Target, a type II toxin-antitoxin system RelE/ParE family toxin from Alphaproteobacteria: MRWEISRQASDDIDDIIRYTDTNLAADQTRDYVGGLFRSFDLLADNPEMGRVWAPERRCYIYRSHYVFYRIMTNYVVVSDIRNTRQALPEAWQTLR

Starting nanobody, numbered sequentially rather than by an antibody scheme: EVQLVESGGGLVQAGGSLRLSCVASGISDLTPEMAWYRQPPGNERDWVATILRGFTFYADSVKGRFTVSRDNAKNTLYLQMNSLEPEDTATYYCWDYKARIWGQGTLVTVSS

Here is the predicted structure of the unmutated complex.
């Protein structure tokens, strides 16, 4: 497996679909979330492209969401996905 | 205990079609999150398609040729594969994101 998503990340994606399905047209939801899944392929191909957040935790920005992930021996694990409008730890924000 | 069983694989000529099935047991509702992955011979398992709450998503390599769907009454996930190419040769697996289990896989061989 080149990438996997955690239970938390799968719940986060479900929340994204529920939010966008309520607030956006179906085509916009499909495009947004489809691009999110394709970004996991990109991270699997380029595991170090996201910024280092912590020793085993990287962050990749996809549109309006932070994609948190870690690098395993032969694959990446997407651990959680957070909206960019949410507050970030101050240390991470200073790296802007 | 949840189990997933894939079926419908076989040998097919290029340009042909095949429909895969994935039957789930022990799960009364698979609506949230299901997927198809495939493992080409000698390669890593790659994402193919996902279905979430009626939305479907596809890898670029299969978009327009493959259709994922489900029948909630039968608790069954389907993958309709059209315009098959030799590069589609792989063992196909279904995945339940919530139960976090794989099926045993079903082999699809596409001859030129």
């Amino acid at each position: 497996m080149r990438w996997e998503i955690s239970r938390q990340a799968s719940d986060d994606i479900d929340d994204i679909i529920r939010y966008t399905d309520t607030n956006l047209a179906a085509d916009q939801t499909r495009d947004y979330v489809g691009g999110l899944f394709r970004s996991f392929d990109l991270l699997a191909d380029n595991p170090e492209m996201g910024r280092v957040w912590a020793p085993e935790r990287r962050c990749y920005i996809y549109r309006s969401h932070y994609v948190f992930y870690r690098i395993m021996t032969n694959y990446v694990v997407v651990s959680d996905i957070r909206n960019t409008r949410q507050a970030l730890p101050e240390a991470w924000q200073t790296l802007r | 205990e949840v189990q997933l069983v894939e079926s419908g694989g076989g040998l097919v000529q290029a340009g042909g079609s095949l429909r895969l099935s994935c039957v789930a047991s022990g799960i009364s509702d698979l609506t949230p999150e299901m997927a198809w992955y495939r493992q080409p011979p000698g390669n890593e398992r790659d994402w193919v398609a996902t279905i979430l709450r009626g939305f479907t998503f596809y890898a670029d390599s299969v978009k327009g040729r493959f259709t994922v769907s489900r029948d909630n009454a039968k608790n069954t996930l389907y993958l309709q594969m059209n315009s098959l190419e030799p590069e589609d040769t792989a063992t196909y697996y279904c995945w339940d994101y919530k139960a976090r289990i794989w099926g045993q896989g079903t082999l699809v061989t596409v001859s030129s």

The site comprised the target's N-terminal strand (Trp3 to Ile5), adjoining loop residues and a helical surface spanning Arg7 to Asp41. Hydrophobic residues such as Ile13, Ile17 and Phe37 lay among charged ones, including Asp11, Asp14 and Arg18. The nanobody's framework and CDR3 met the strand region, while CDR2 covered the helices.

All structures and outcomes here were predicted, and real binding may differ. Each step was compared with the baseline, the best design up to that point.

## Step 1: positions 33 and 97

With lysine in place of the binder's Glu33 and tryptophan in place of Tyr97, the design ranked about level with the start, which remained the baseline. In CDR1, Glu33 had sat near the like charge of target Asp14, whereas lysine formed a salt bridge with Asp11 and hydrogen bonds with Ser10. Trp97, in CDR3, lay against target Ile5 as tyrosine had. Better charge pairing brought no net gain.

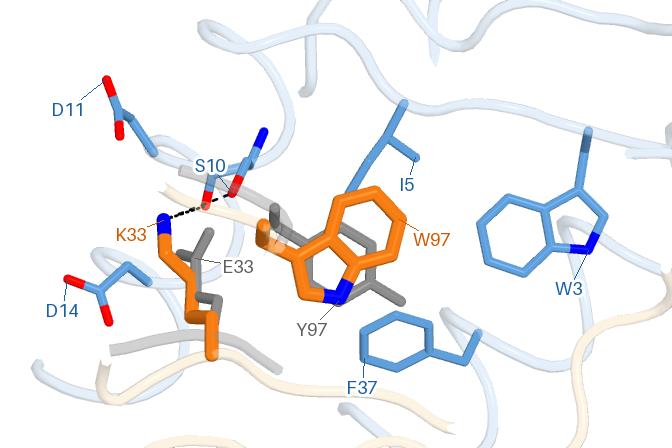
Lys33 and Trp97 (orange) and the old side chains (gray) are shown with target Ile5, Ser10, Asp11 and Asp14 (blue). Dashes in these pictures mark polar contacts in a single prediction; the description keeps to bonds found in a majority of the models.

## Step 2: positions 97 and 98

Serine in place of Tyr97 and arginine in place of Lys98 left the score essentially unchanged, and neither was kept. Position 97 lost target Ile5, and position 98 its backbone hydrogen bond to Arg7. The binder also adopted another pose, so the tie did not show that those contacts were dispensable in the original one.

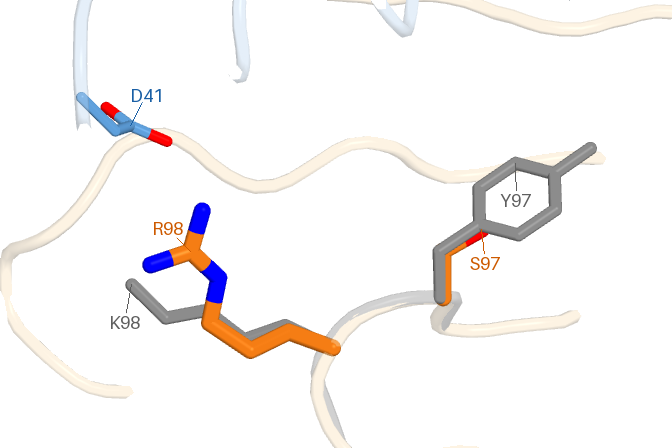
Arg98 and Ser97 are shown with target Asp41, the old binder laid onto the new pose.

## Step 3: positions 50 and 57

Leucine in place of Thr50 and tryptophan in place of Phe57, both in CDR2, were strongly disfavored by the calculation. Leu50 still touched target Phe37. Phe57 had covered target Arg30, Val33, Gly34 and Phe37, but in a changed pose tryptophan lay by Ile5, Ser10, Ile13, Asp14 and Ile17. The larger pair may not have fitted the original arrangement.

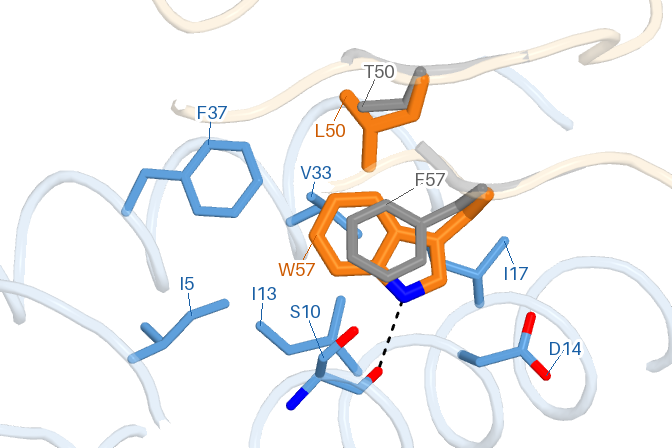
Trp57 and Leu50 are shown with target Ile13, Ile17 and Phe37, the old binder laid onto the new pose.

## Step 4: positions 53 and 57

The design ranked far lower with aspartate in place of Arg53 and threonine in place of Phe57. No reliable complex was predicted. Arg53, in CDR2, had formed a salt bridge with target Asp14, which aspartate would be expected to repel, and threonine offered much less surface than a phenyl ring. Either could have been responsible.

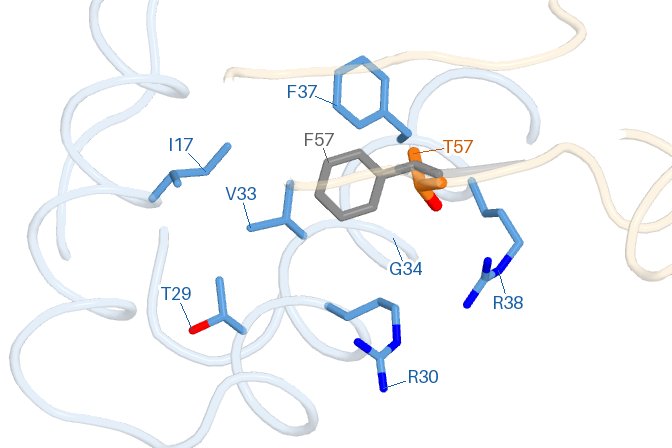
Thr57 is shown with target Arg30, Val33, Gly34 and Phe37, the variant laid onto the earlier pose.

## Step 5: positions 52, 97 and 100

Valine in place of both Leu52 and Tyr97, with glutamine in place of Arg100, made a poorer predicted binder. Val52, in CDR2, kept target Ile17 but lost Phe37, while Val97 still met Ile5. In CDR3, Arg100 had hydrogen-bonded to the backbone of target Ile5 and rested on Ser6 and Arg7; glutamine only grazed them. Shortening all three side chains may have left the interface underfilled.

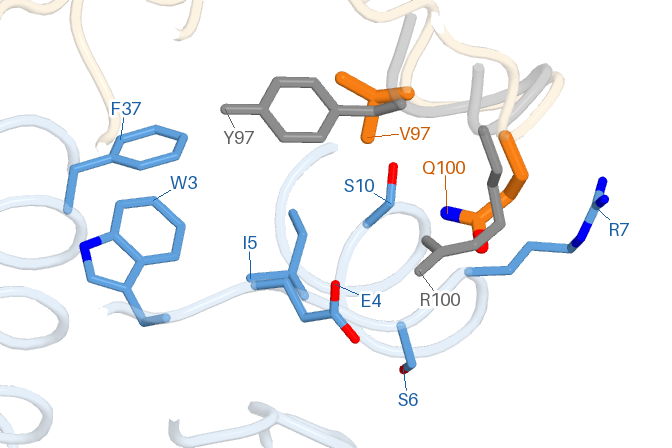
Gln100 and Val97 are shown with target Ile5, Ser6 and Arg7.

## Step 6: positions 55 and 97

With leucine in place of Phe55 and serine in place of Tyr97, the nanobody was predicted to bind more weakly. Phe55, in CDR2, had spanned target Ile17, Asp21, Ala26, Thr29 and Arg30. In an altered pose, leucine reached only Ile17 and Phe37, and serine made no lasting contact. Reduced packing at both positions was a plausible cause.

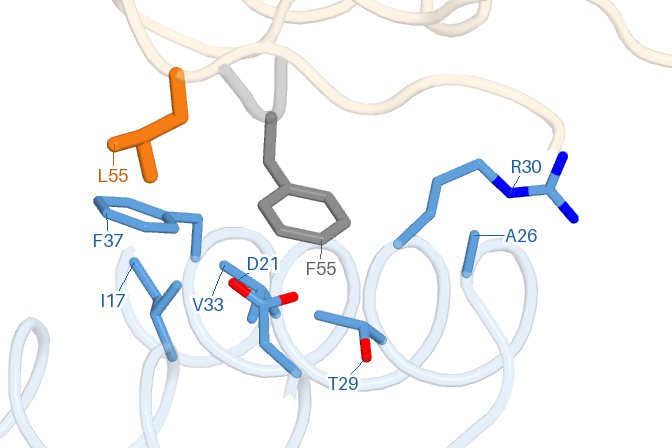
Leu55 is shown with target Ile17, Ala26, Thr29 and Phe37.

## Step 7: positions 33, 53 and 55

Asparagine in place of Glu33, tryptophan in place of Arg53 and lysine in place of Phe55 proved far inferior by the score. The binder could not be placed with confidence. Tryptophan could not reproduce the salt bridge to target Asp14, and lysine brought a positive charge where a ring had lain against Ile17 and Arg30. The individual effects could not be separated.

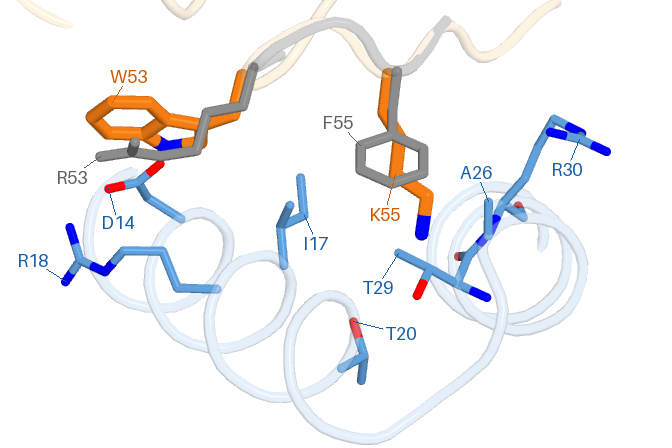
Lys55 and Trp53 are shown with target Asp14, Ile17 and Arg30, the variant laid onto the earlier pose.

## Step 8: positions 33, 99 and 100

Phenylalanine in place of Glu33, arginine in place of Ala99 and glutamine in place of Arg100 ranked higher, and all three entered the baseline. Phe33 settled against target Ser10, Ile13 and Phe37, replacing an acid near Asp14 with hydrophobic packing. Binder Lys98 gained a salt bridge to that aspartate. Arg99 had no steady partner, and Gln100 touched target Arg7. The contacts suggested Phe33 as the main contributor, although it was not tested alone.

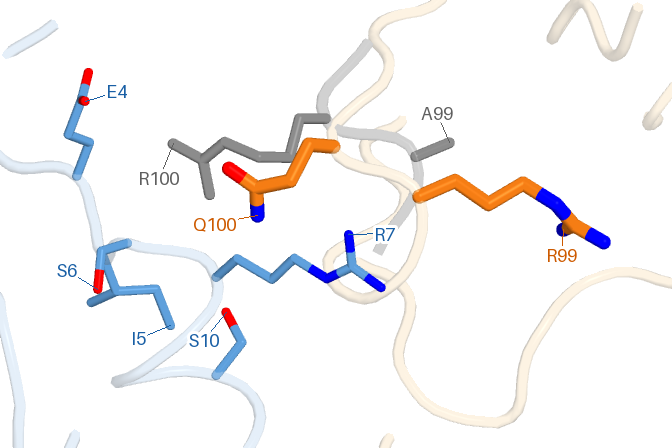
Gln100 and Arg99 are shown with target Ile5, Ser6 and Arg7.

## Step 9: positions 50, 55 and 100

Glycine in place of Thr50, threonine in place of Phe55 and tryptophan in place of Gln100 gave a much poorer predicted binder than the new baseline. Its position on the target was uncertain. The first two substitutions removed bulk that had covered target Phe37 and the patch around Ile17, probably weakening CDR2's hold, while the third put a large ring where glutamine had met Arg7.

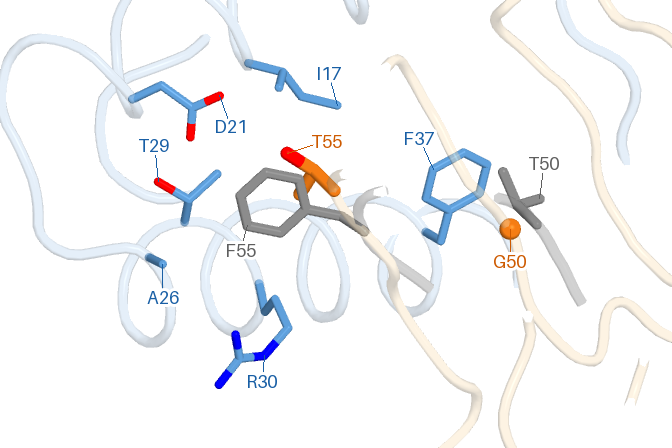
Thr55 and Gly50 are shown with target Ile17, Thr29 and Phe37.

## Step 10: positions 55 and 57

The calculation heavily disfavored threonine in place of Phe55 combined with aspartate in place of Phe57. No dependable pose emerged. The two rings had covered target Ile17 and much of the surface from Ala26 to Phe37. Small polar groups presumably could not replace that packing, and burying an acid against Val33 and Phe37 would be costly.

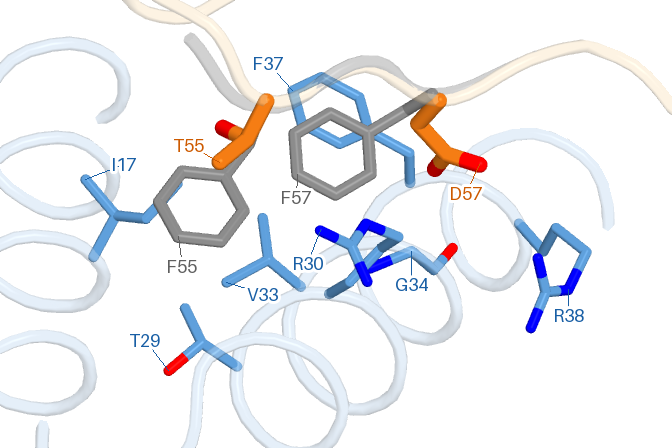
Thr55 and Asp57 are shown with target Ile17, Val33 and Phe37, the variant laid onto the earlier pose.

## Step 11: positions 53 and 97

With threonine in place of Arg53 and phenylalanine in place of Tyr97, predicted binding was far weaker. The complex was too uncertain for contacts to be read. Position 97, beside target Ile5, gave up only a hydroxyl, so the likelier cause was losing the long, basic side chain that had paired with Asp14.

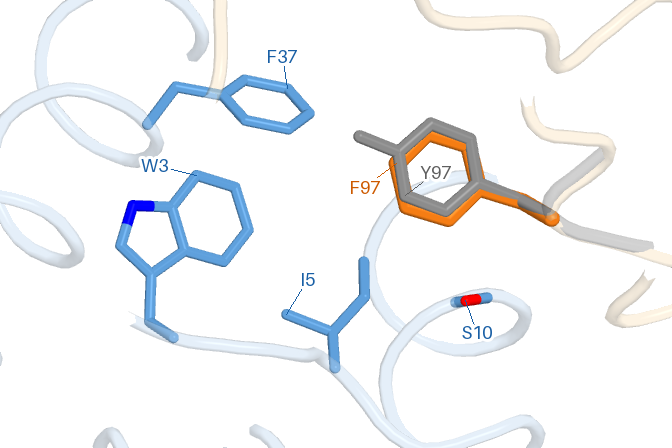
Phe97 is shown with target Trp3, Ile5 and Phe37, the variant laid onto the earlier pose.

## Step 12: positions 52 and 97

Valine in place of both Leu52 and Tyr97 was superior by the score, and the pair was carried forward. The valines retained target Ile17 and Ile5, respectively. Binder Phe33 now reached Ile5 too, and Lys98 gained packing and a backbone hydrogen bond at target Ser10.

This design differed from the lower-ranking one in step 5 only by Phe33 and Arg99. Smaller neighbors may therefore have helped once a ring at position 33 could use the space.

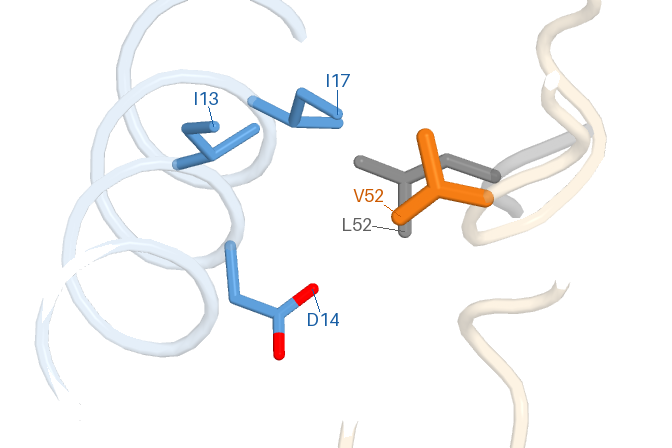
Val52 is shown with target Ile13, Asp14 and Ile17.

## Step 13: positions 29, 55 and 99

Lysine in place of both Asp29 and Arg99, with leucine in place of Phe55, ranked about the same, so the baseline stood. Neither lysine held a contact with the target. Leu55 kept only Ile17 from the ring's patch, and binder Arg53 lost its salt bridge to Asp14. The contacts did not explain why these losses were tolerated.

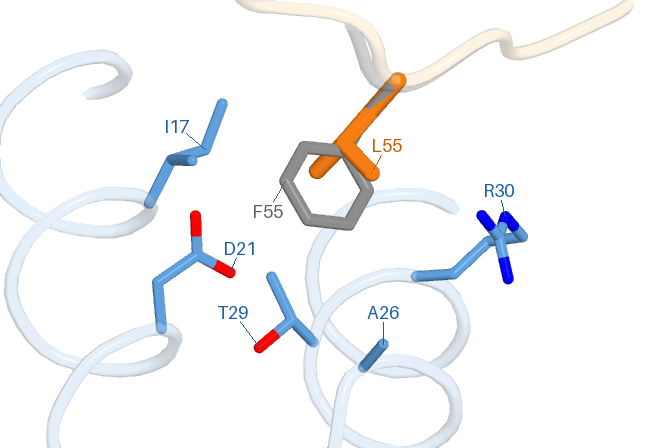
Leu55 is shown with target Ile17, Asp21, Ala26, Thr29 and Arg30.

## Step 14: positions 33, 57 and 98

A design with leucine in place of Phe33, methionine in place of Phe57 and arginine in place of Lys98 ranked much lower. The prediction settled on no credible arrangement. Both rings had bordered target Phe37, and Lys98 had hydrogen-bonded to Ser10 and bridged to Asp11 and Asp14. Hydrophobicity and charge were broadly conserved, which suggested that shape mattered at one or more of these positions.

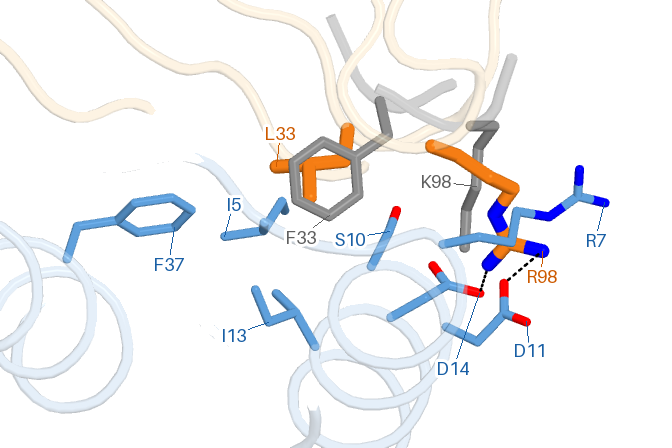
Arg98 and Leu33 are shown with target Ser10, Asp11, Asp14 and Phe37.

## Step 15: positions 28, 52 and 55

Alanine in place of Ser28 and leucine in place of both Val52 and Phe55 were disfavored by the calculation. Position 28, in CDR1, stayed off the interface. Both leucines touched target Ile17, but Phe55's reach to Asp21, Ala26, Thr29 and Arg30 was gone. Since Leu55 had been tolerated in step 13, the return to Leu52 may have contributed.

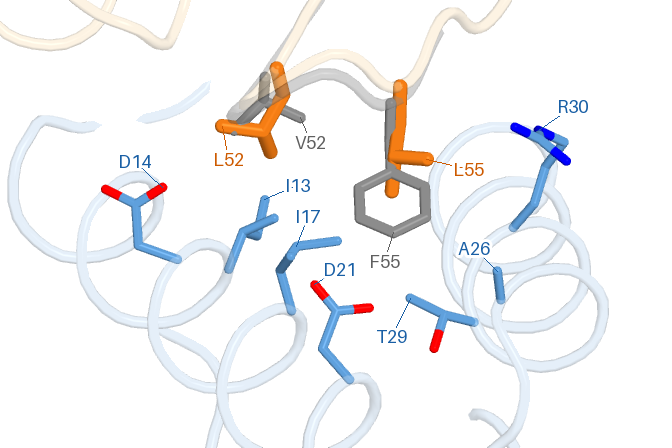
Leu55 and Leu52 are shown with target Ile17, Ala26 and Thr29.

## Step 16: positions 33, 52 and 100

Tryptophan in place of Phe33, isoleucine in place of Val52 and tyrosine in place of Gln100 yielded a poorer predicted binder. Trp33 added target Asp14 to its contacts, and Ile52 added Phe37. Tyr100 hydrogen-bonded to the backbone of Arg7, where glutamine had bonded to that of Ile5. However, binder Val97 lost target Ile5, and Lys98 lost its bond to the Ser10 backbone. The extra bulk may have displaced CDR3.

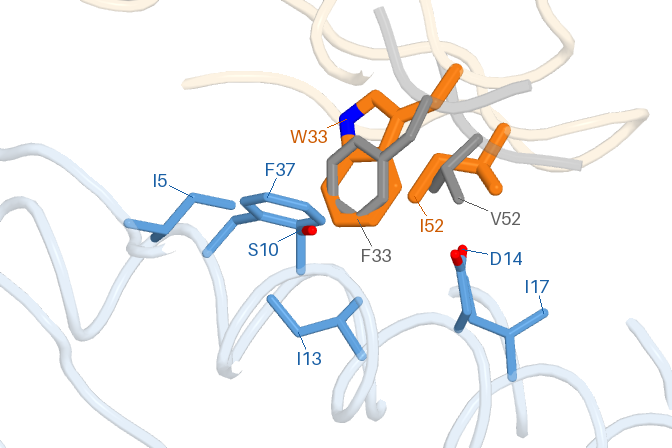
Trp33 and Ile52 are shown with target Ile13, Asp14, Ile17 and Phe37.

## Step 17: positions 33 and 52

With histidine in place of Phe33 and tryptophan in place of Val52, the design was inferior by the score. His33 exchanged the ring's packing for a hydrogen bond to target Asp14. Trp52 spread over the vacated Ile5, Ser10, Ile13 and Phe37, and also bonded to Asp14. Again binder Val97 lost Ile5 and Lys98 loosened from Ser10, suggesting that filling this patch from CDR2 came at CDR3's expense.

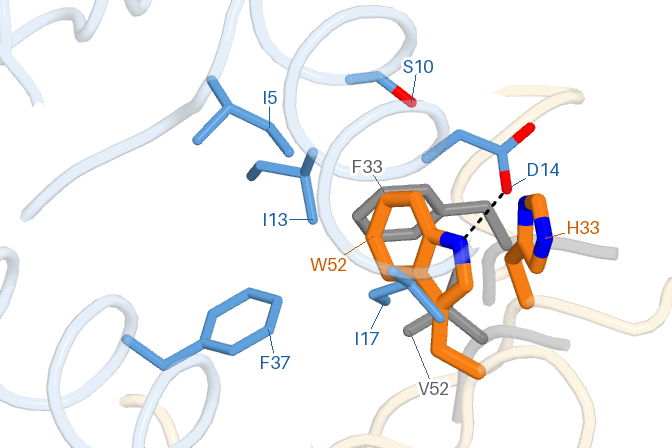
Trp52 and His33 are shown with target Ile5, Ile13, Asp14 and Phe37.

## The resulting design

The step 12 design was the best overall, ranking far higher than the start with a confidently predicted interface. It carried the substitutions Phe33, Val52, Val97, Arg99 and Gln100.

Final sequence: EVQLVESGGGLVQAGGSLRLSCVASGISDLTPFMAWYRQPPGNERDWVATIVRGFTFYADSVKGRFTVSRDNAKNTLYLQMNSLEPEDTATYYCWDVKRQIWGQGTLVTVSS

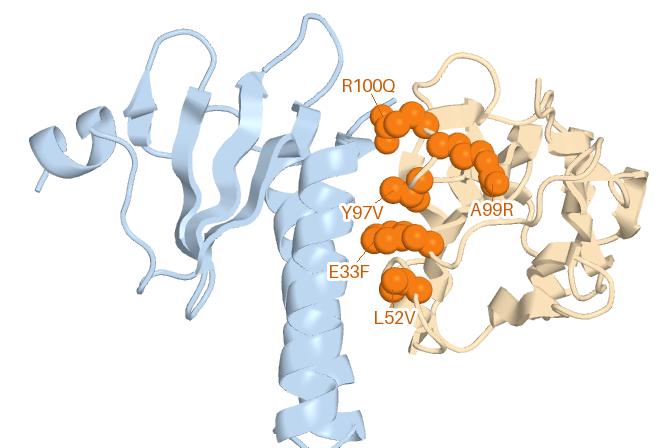
The final complex is shown with the target pale blue, the binder pale orange and the side chains that differ from the start as orange spheres.

## What the target wants

The predictions favored phenylalanine at binder position 33, against target Ile5, Ser10, Ile13 and Phe37, accompanied by compact valines at 52 and 97 against Ile17 and Ile5. In CDR2, they favored Phe57 over Val33, Gly34 and Phe37, with Thr50 alongside, and Phe55 on the patch from Ile17 to Arg30, where leucine was tolerated only once. The target's acids were met by basic residues: Lys98 at Asp11 and Asp14, and Arg53 at Asp14. Gln100 lay along target Ile5 to Arg7. The framework, never varied, held the N terminus through backbone hydrogen bonds, with Trp47 against target Trp3 and Phe37.

The calculations argued against polar residues at 55 or 57, replacing Arg53, and added bulk at 33 and 52 that loosened CDR3. Because substitutions always came in groups, these preferences remained inferences about combinations.